# Mutating a minibinder against a transposase zinc-ribbon protein

A tryptophan projected from a helix at the binding site, its broad indole ring set among lysines and a methionine. It belonged to the target, a transposase zinc-ribbon domain-containing protein from a Bacteroidales bacterium. All structures and binding effects described here were computed rather than measured.

Target sequence: MNFSTFFKRLNHKQFKARFSDTDSCLQWIADIKWASGFTCRKCGNTNYCSGKSPYSRRCTRCKADESATAQTVFHHCRIPLPEAFEMAWMVCHKPEVSTYEIARKLDARQMTCWKFKKRIMQCLEQGQGLELFVPEKKL

Starting binder, 74 residues: SEIEEIIEKSGGDKEKLILNIKDAIYGKLDRIDFDIEQIRDFKLSKEEIEKRIRQIKINKEKVEELIEFLKEVI

Computed backbone of the complex, before any changes:
């Protein structure tokens, strides 16, 4: 089940209570991303230890450190994770929600909302969970 | 219909009705922009390109309908 189905099961009040702080968001991302186990993106090793930051994982072979948000739609998010989660919730509940409405309701910059909404739309079209996937770019 | 849903959601409040119409228009414009960027920036199959062009045309027609409705309200 992808994150869209999970987000759509929660009304706004339930969602905000569930994802009220950065720690709750990171825990959920890590739980989903690594639900099937860890595989090091650099060397393929499946063993890990705790990384440098909360909820990160470090490969025991090559020592590569992977944050919880890496390779997800939330990677390098410039806004606080609870806010980004609320935006994702809005898009999951109402796919036709305008960037204009999102920016107004979250009191956020419209360009920031548009950039993030595009990442969510791409993810939803691929049906692949949290992973940030784009088709092959033109040169 | 989408117009009927917008009217119902607005609950008889003209300012809310106008806002909801505008939000619907911008949602369709967002989708049009997204589909254009996908065609422009990525290697897509001919079938996928044709699908996105059809979606753009449909959303353009929906925007035109919503603009005509907005004119009736204001």
């Amino acid at each position: 089940m992808n994150f869209s189905t999970f987000f759509k099961r929660l009304n706004h009040k339930q969602f905000k209570a569930r994802f009220s702080d950065t720690d709750s968001c990171l825990q959920w991302i890590a739980d989903i991303k690594w639900a099937s186990g860890f595989t090091c993106r650099k060397c393929g090793n499946t063993n890990y230890c705790s990384g440098k930051s909360p909820y990160s994982r470090r490969c025991t072979r090559c020592k590569a450190d992977e944050s919880a948000t890496a390779q997800t739609v939330f990677h390098h998010c410039r806004i606080p994770l609870p806010e980004a989660f609320e935006m994702a919730w809005m898009v999951c509940h109402k796919p036709e929600v305008s960037t204009y409405e999102i920016a107004r309701k979250l009191d956020a910059r419209q360009m920031t909302c548009w950039k993030f909404k595009k990442r969510i739309m791409q993810c939803l079209e691929q049906g692949q969970g949290l992973e940030l996937f784009v088709p092959e770019k033109k040169l | 219909s989408e117009i009927e849903e917008i009217i119902e959601k607005s609950g008889g409040d003209k300012e809310k009705l106008i806002l909801n119409i505008k939000d619907a228009i911008y949602g369709k414009l967002d989708r049009i922009d997204f589909d254009i960027e996908q065609i422009r920036d990525f290697k897509l199959s001919k079938e996928e390109i044709e699908k996105r062009i059809r979606q753009i045309k449909i959303n353009k027609e929906k925007v035109e309908e919503l603009i005509e409705f907005l004119k009736e309200v204001i």

The binder met the target mainly through its second helix and the following loop. Each design introduced mutations into the current lead, the best binder up to that point.

## Gly27→Glu + Arg52→Tyr

The predicted consequence of Gly27→Glu + Arg52→Tyr was greatly weakened binding. Gly27 in helix 2 had grazed target Glu96 and Ser98, while Arg52 in helix 3 had formed a salt bridge with target Glu125. No reliable complex emerged. Crowding, repulsion between glutamates or loss of the bridge could each have contributed.

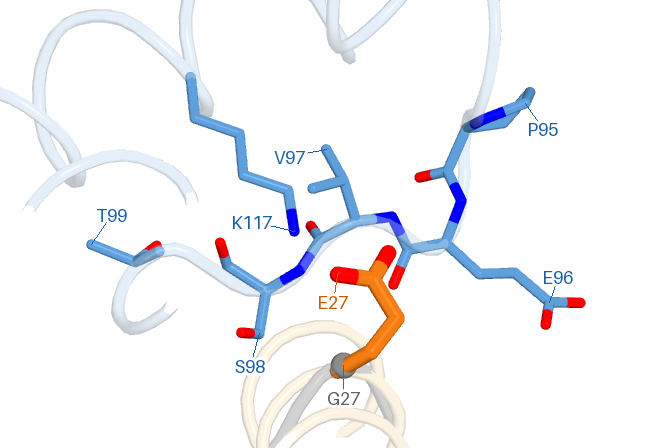
Gly27→Glu overlaid on the earlier pose near target Glu96 and Ser98, with the old side chain gray, the new one orange and target residues blue. Throughout, dashed lines are the polar contacts of just the one model drawn; the text counts only contacts that most of the models share.

## Leu19→Glu + Arg40→Lys

Leu19→Glu + Arg40→Lys severely weakened the modelled interaction, leaving the binder's placement uncertain. In helix 2, Leu19 had rested against target Arg104, and Arg40 had brushed target Lys138. Glutamate can pair with arginine, and lysine preserves a positive charge, so these contacts offered no clear explanation.

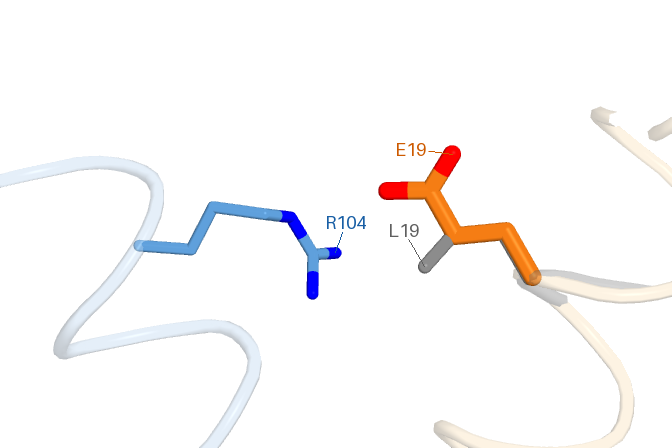
Leu19→Glu overlaid on the earlier pose beside target Arg104.

## Lys43→Pro

Predicted affinity after Lys43→Pro fell sharply. This loop lysine had touched target Lys138 and held target Glu136 through both a salt bridge and a backbone hydrogen bond. Proline lacks the charge and the amide hydrogen and restricts the backbone, which may explain why no dependable pose was found.

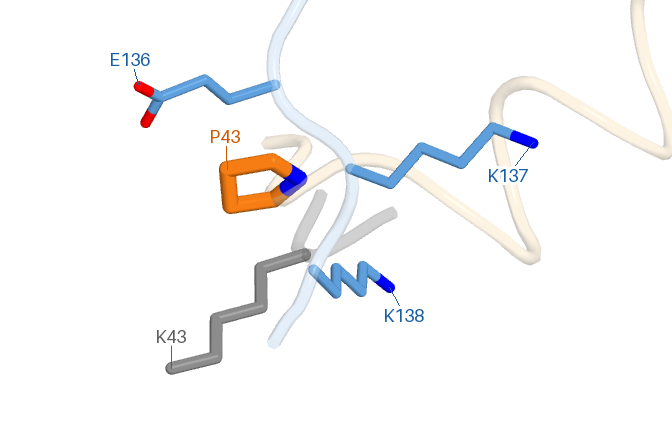
Lys43→Pro with target Glu136, Lys137 and Lys138.

## Phe34→Gly

Compared with the current lead, Phe34→Gly produced much looser predicted binding and no convincing complex. The ring had lain against target Met121. Glycine removed that hydrophobic surface and probably also made helix 2 less stable.

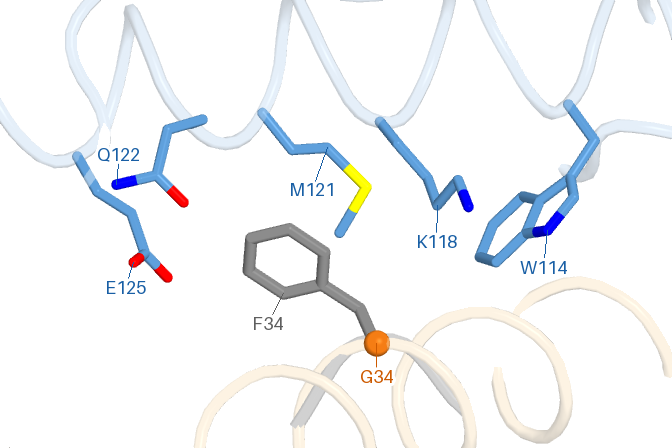
Phe34→Gly overlaid on the earlier pose near target Lys118, Met121 and Gln122.

## Leu19→Ser + Arg52→Leu

The computed consequence of Leu19→Ser + Arg52→Leu was a large loss of binding, with no trustworthy pose. Serine offered less surface to target Arg104, and leucine could not form a salt bridge with target Glu125. Either change might have been responsible.

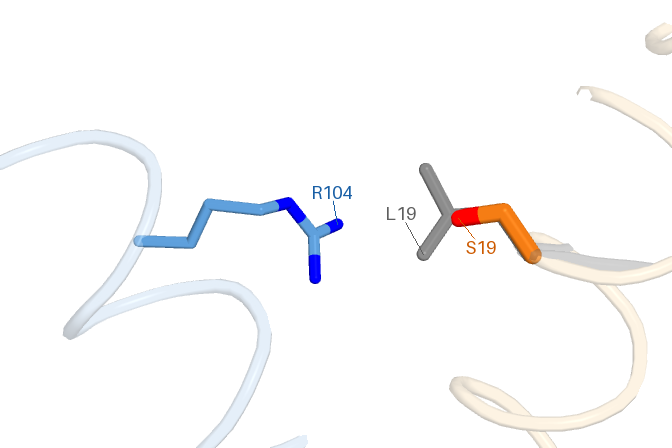
Leu19→Ser overlaid on the earlier pose beside target Arg104.

## Leu44→Val

Leu44→Val greatly weakened the predicted interaction, and the binder could not be placed reliably. This loop leucine had made no persistent contact with the target, so contacts did not explain the result. A β-branched valine may have altered the loop's shape.

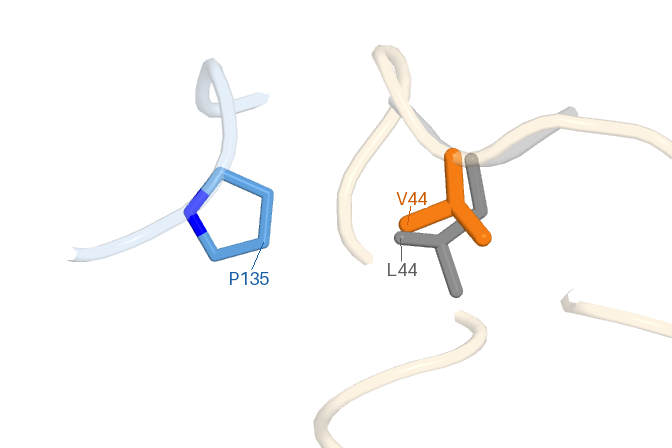
Leu44→Val overlaid on the earlier pose near target Pro135.

## Asp41→Asn + Glu65→Lys

Expected affinity after Asp41→Asn + Glu65→Lys improved. At the end of helix 2, Asn41 kept the backbone hydrogen bond to target Lys138, while position 65 in helix 3 had no lasting target contact before or after. Elsewhere, binder Asp23 lost its packing against target Glu101, and binder Asp30 lost one hydrogen bond to target Thr99.

The contacts did not account for the gain, although both mutations made the binder's charge more positive. The pair was carried forward, replacing the starting sequence as the current lead.

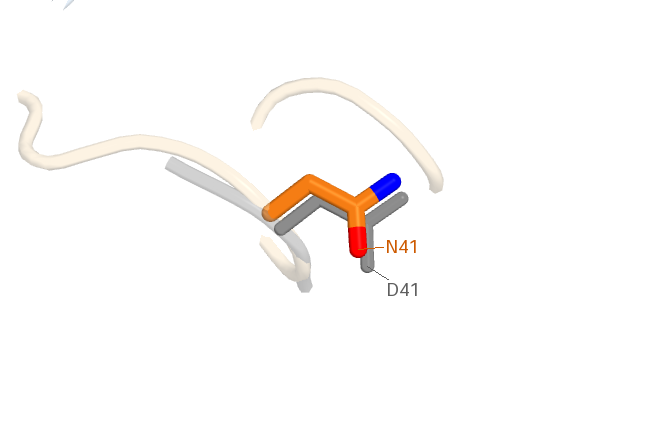
Asp41→Asn, with no target residue close enough to be drawn.

## Gly27→Leu + Arg40→Gln

Against the new lead, Gly27→Leu + Arg40→Gln gave far looser modelled binding and no credible pose. Leucine added bulk where glycine had skimmed target Glu96 and Ser98, and glutamine removed a charge near target Lys138. Limited room at position 27 would fit both replacements tried there, but neither was tested alone.

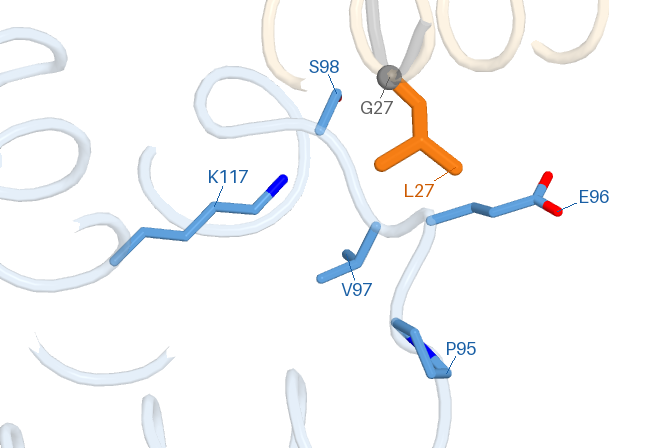
Gly27→Leu overlaid on the earlier pose near target Glu96, Val97 and Ser98.

## Leu19→Ile

The predicted result of Leu19→Ile was weaker binding. Isoleucine only grazed target Arg104, against which leucine had packed, and binder Asp30 and Asp33 both lost their packing against target Trp114. Moving the side-chain branch nearer the backbone may have changed how the whole helix sat.

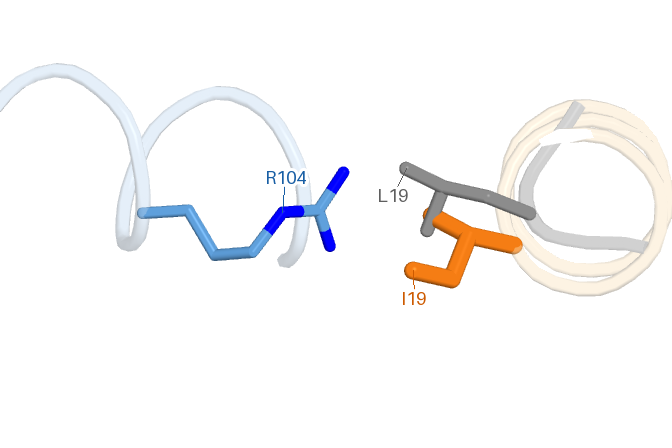
Leu19→Ile beside target Arg104.

## Asp30→Leu

Asp30→Leu drastically weakened the computed interaction, leaving no well-defined complex. From the middle of helix 2, the aspartate had contacted the target's Trp114, hydrogen-bonded to its Thr99 backbone and formed a salt bridge with its Lys117. Leucine could supply neither polar interaction, the likely cause of the loss.

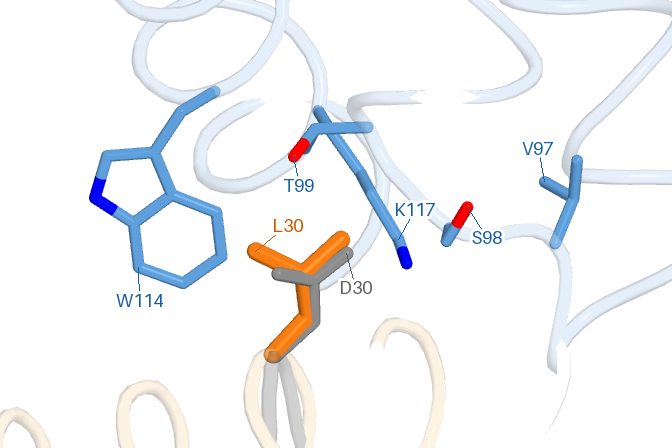
Asp30→Leu overlaid on the earlier pose among target Thr99, Trp114 and Lys117.

## Asp30→Glu

Predicted affinity after Asp30→Glu rose. Glutamate retained the aspartate's contacts, added packing against target Ser98 and Thr99, and restored a second hydrogen bond to that threonine. Its extra methylene probably let the same charged group reach its partners more comfortably. Glu30 joined Asn41 and Lys65 in the current lead.

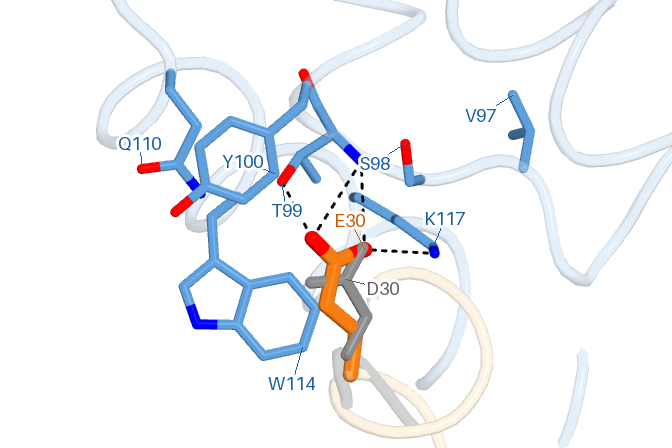
Asp30→Glu among target Ser98, Thr99, Trp114 and Lys117.

## Asn41→Asp + Phe42→Tyr

Relative to that lead, Asn41→Asp + Phe42→Tyr produced looser predicted binding. Asn41 had by then only brushed target Lys137 and Lys138, and aspartate recovered the backbone hydrogen bond to the latter. In the loop, Tyr42 kept the ring's packing against target Pro135 and Lys137 and hydrogen-bonded to target Gln122, while binder Gln38 lost its own bond to that residue. Binder Lys43 regained a salt bridge with target Glu136.

New contacts thus did not guarantee improvement. The restored negative charge or the exchange of hydrogen-bond partners may have outweighed them.

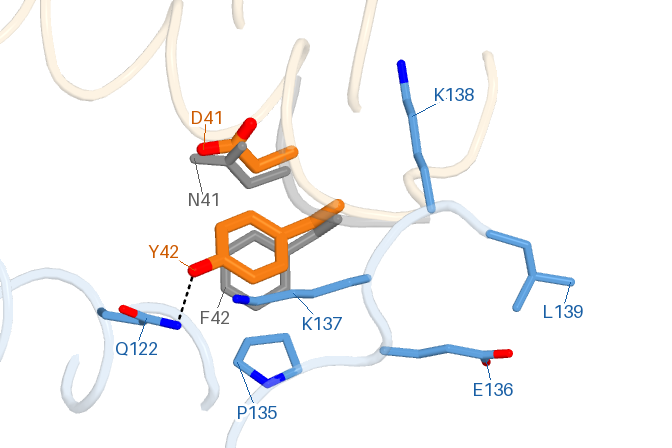
Asn41→Asp + Phe42→Tyr with target Gln122, Pro135, Lys137 and Lys138.

## Tyr26→Phe + Phe42→Tyr

The modelled consequence of Tyr26→Phe + Phe42→Tyr was roughly preserved binding. Phe26 in helix 2 lay against target Tyr100 as tyrosine had, suggesting that the hydroxyl was dispensable. Tyr42 extended its packing to target Val134 and Glu136, and binder Asn41 and Lys43 regained contacts, without a net benefit. Neither mutation was kept.

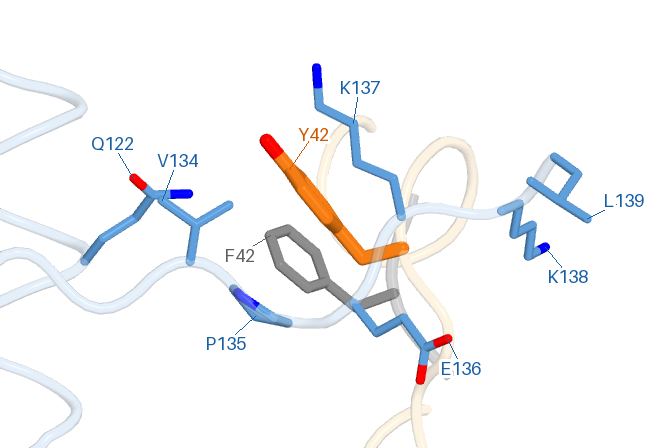
Phe42→Tyr with target Val134, Pro135, Glu136 and Lys137.

## Lys28→Arg

Lys28→Arg left the predicted interaction essentially alone. The lysine in helix 2 had formed a salt bridge with target Glu96, whereas arginine found no stable partner. The bridge may have been worth little, or its loss offset as binder Glu2 ceased to lie near the same target glutamate. The lead retained lysine.

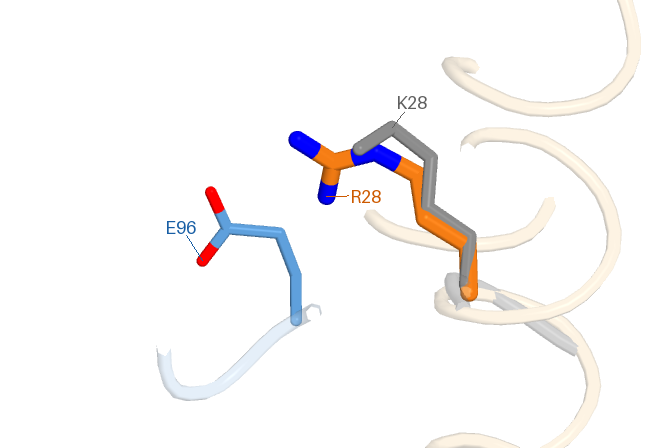
Lys28→Arg near target Glu96.

## Glu30→Gly + Phe34→Tyr

Computed affinity after Glu30→Gly + Phe34→Tyr dropped steeply, and no reliable pose remained. Glycine removed the carboxylate that had engaged target Thr99 and Lys117. Tyrosine added a hydroxyl to a ring that had nestled against target Met121, Gln122 and Glu125. The earlier Asp30→Leu result made the missing carboxylate a plausible cause, but the two effects were not separated.

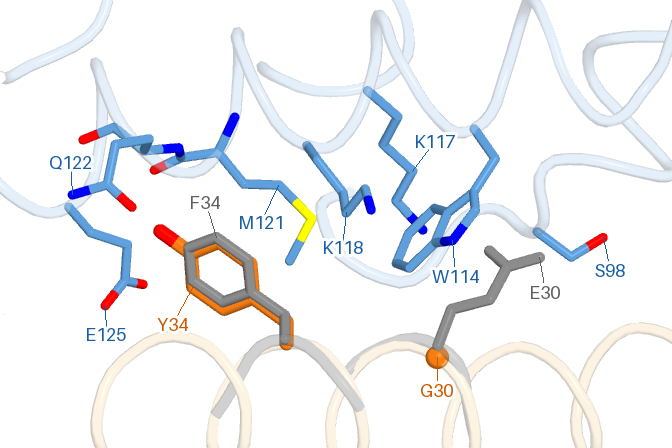
Glu30→Gly + Phe34→Tyr overlaid on the earlier pose near target Trp114, Lys117 and Met121.

## Leu19→Glu + Tyr26→Phe

Compared with the current lead, Leu19→Glu + Tyr26→Phe gave about equivalent predicted binding and was not adopted. Glu19 kept the packing against target Arg104 and added a salt bridge to it, while Phe26 still met target Tyr100. Binder Asn41 and Lys43 gained contacts, but Asp33 lost its packing against target Trp114.

Glutamate was therefore tolerable at position 19. The earlier loss with Leu19→Glu + Arg40→Lys may have reflected the partner mutation or the different parent sequence.

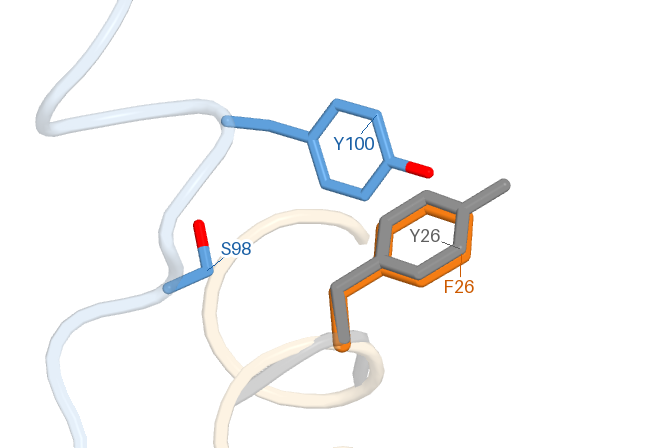
Tyr26→Phe with target Ser98 and Tyr100.

## Tyr26→Met

The expected consequence of Tyr26→Met was little change in binding. Methionine rested against target Tyr100 as the ring had, suggesting that nonpolar surface mattered more here than aromaticity. The lead kept tyrosine.

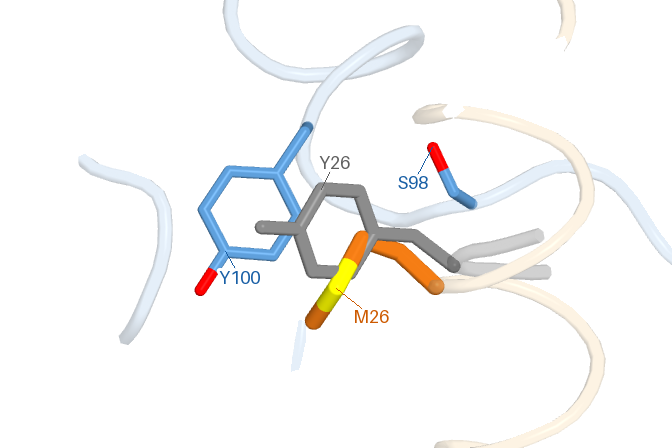
Tyr26→Met with target Ser98 and Tyr100.

## The final design and what the target wanted

The best design carried Asp30→Glu + Asp41→Asn + Glu65→Lys. It was predicted to bind far better than the starting sequence, with a confidently modelled interface.

Final sequence: SEIEEIIEKSGGDKEKLILNIKDAIYGKLERIDFDIEQIRNFKLSKEEIEKRIRQIKINKEKVEKLIEFLKEVI

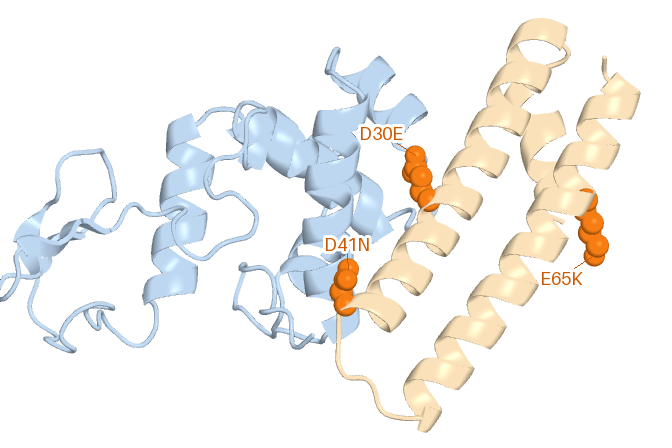
The final complex, with the target pale blue, the binder pale orange and side chains that differ from the start as orange spheres.

The predictions favored an interface carried by helix 2, with a carboxylate at position 30, preferably glutamate, reaching target Thr99, Trp114 and Lys117, and phenylalanine at 34 covering target Met121. Position 19 suited a side chain able to lie against target Arg104: leucine or, in one setting, glutamate. Position 26 accepted tyrosine, phenylalanine or methionine against target Tyr100.

Around these, binder Phe42 rested on target Pro135 and Lys137. Salt bridges linked binder Asp23 to target Arg104, binder Glu37 to target Lys118, and binder Arg31 and Arg52 to target Glu125, although none was tested in isolation. Asn41 and Lys65 were favored as a pair.

In the binder, the predictions argued against removing the carboxylate at 30, and against glycine at 34, isoleucine at 19, proline at 43 and valine at 44. Enlarging Gly27 or replacing Arg40 or Arg52 also looked risky, though only on the evidence of paired mutations.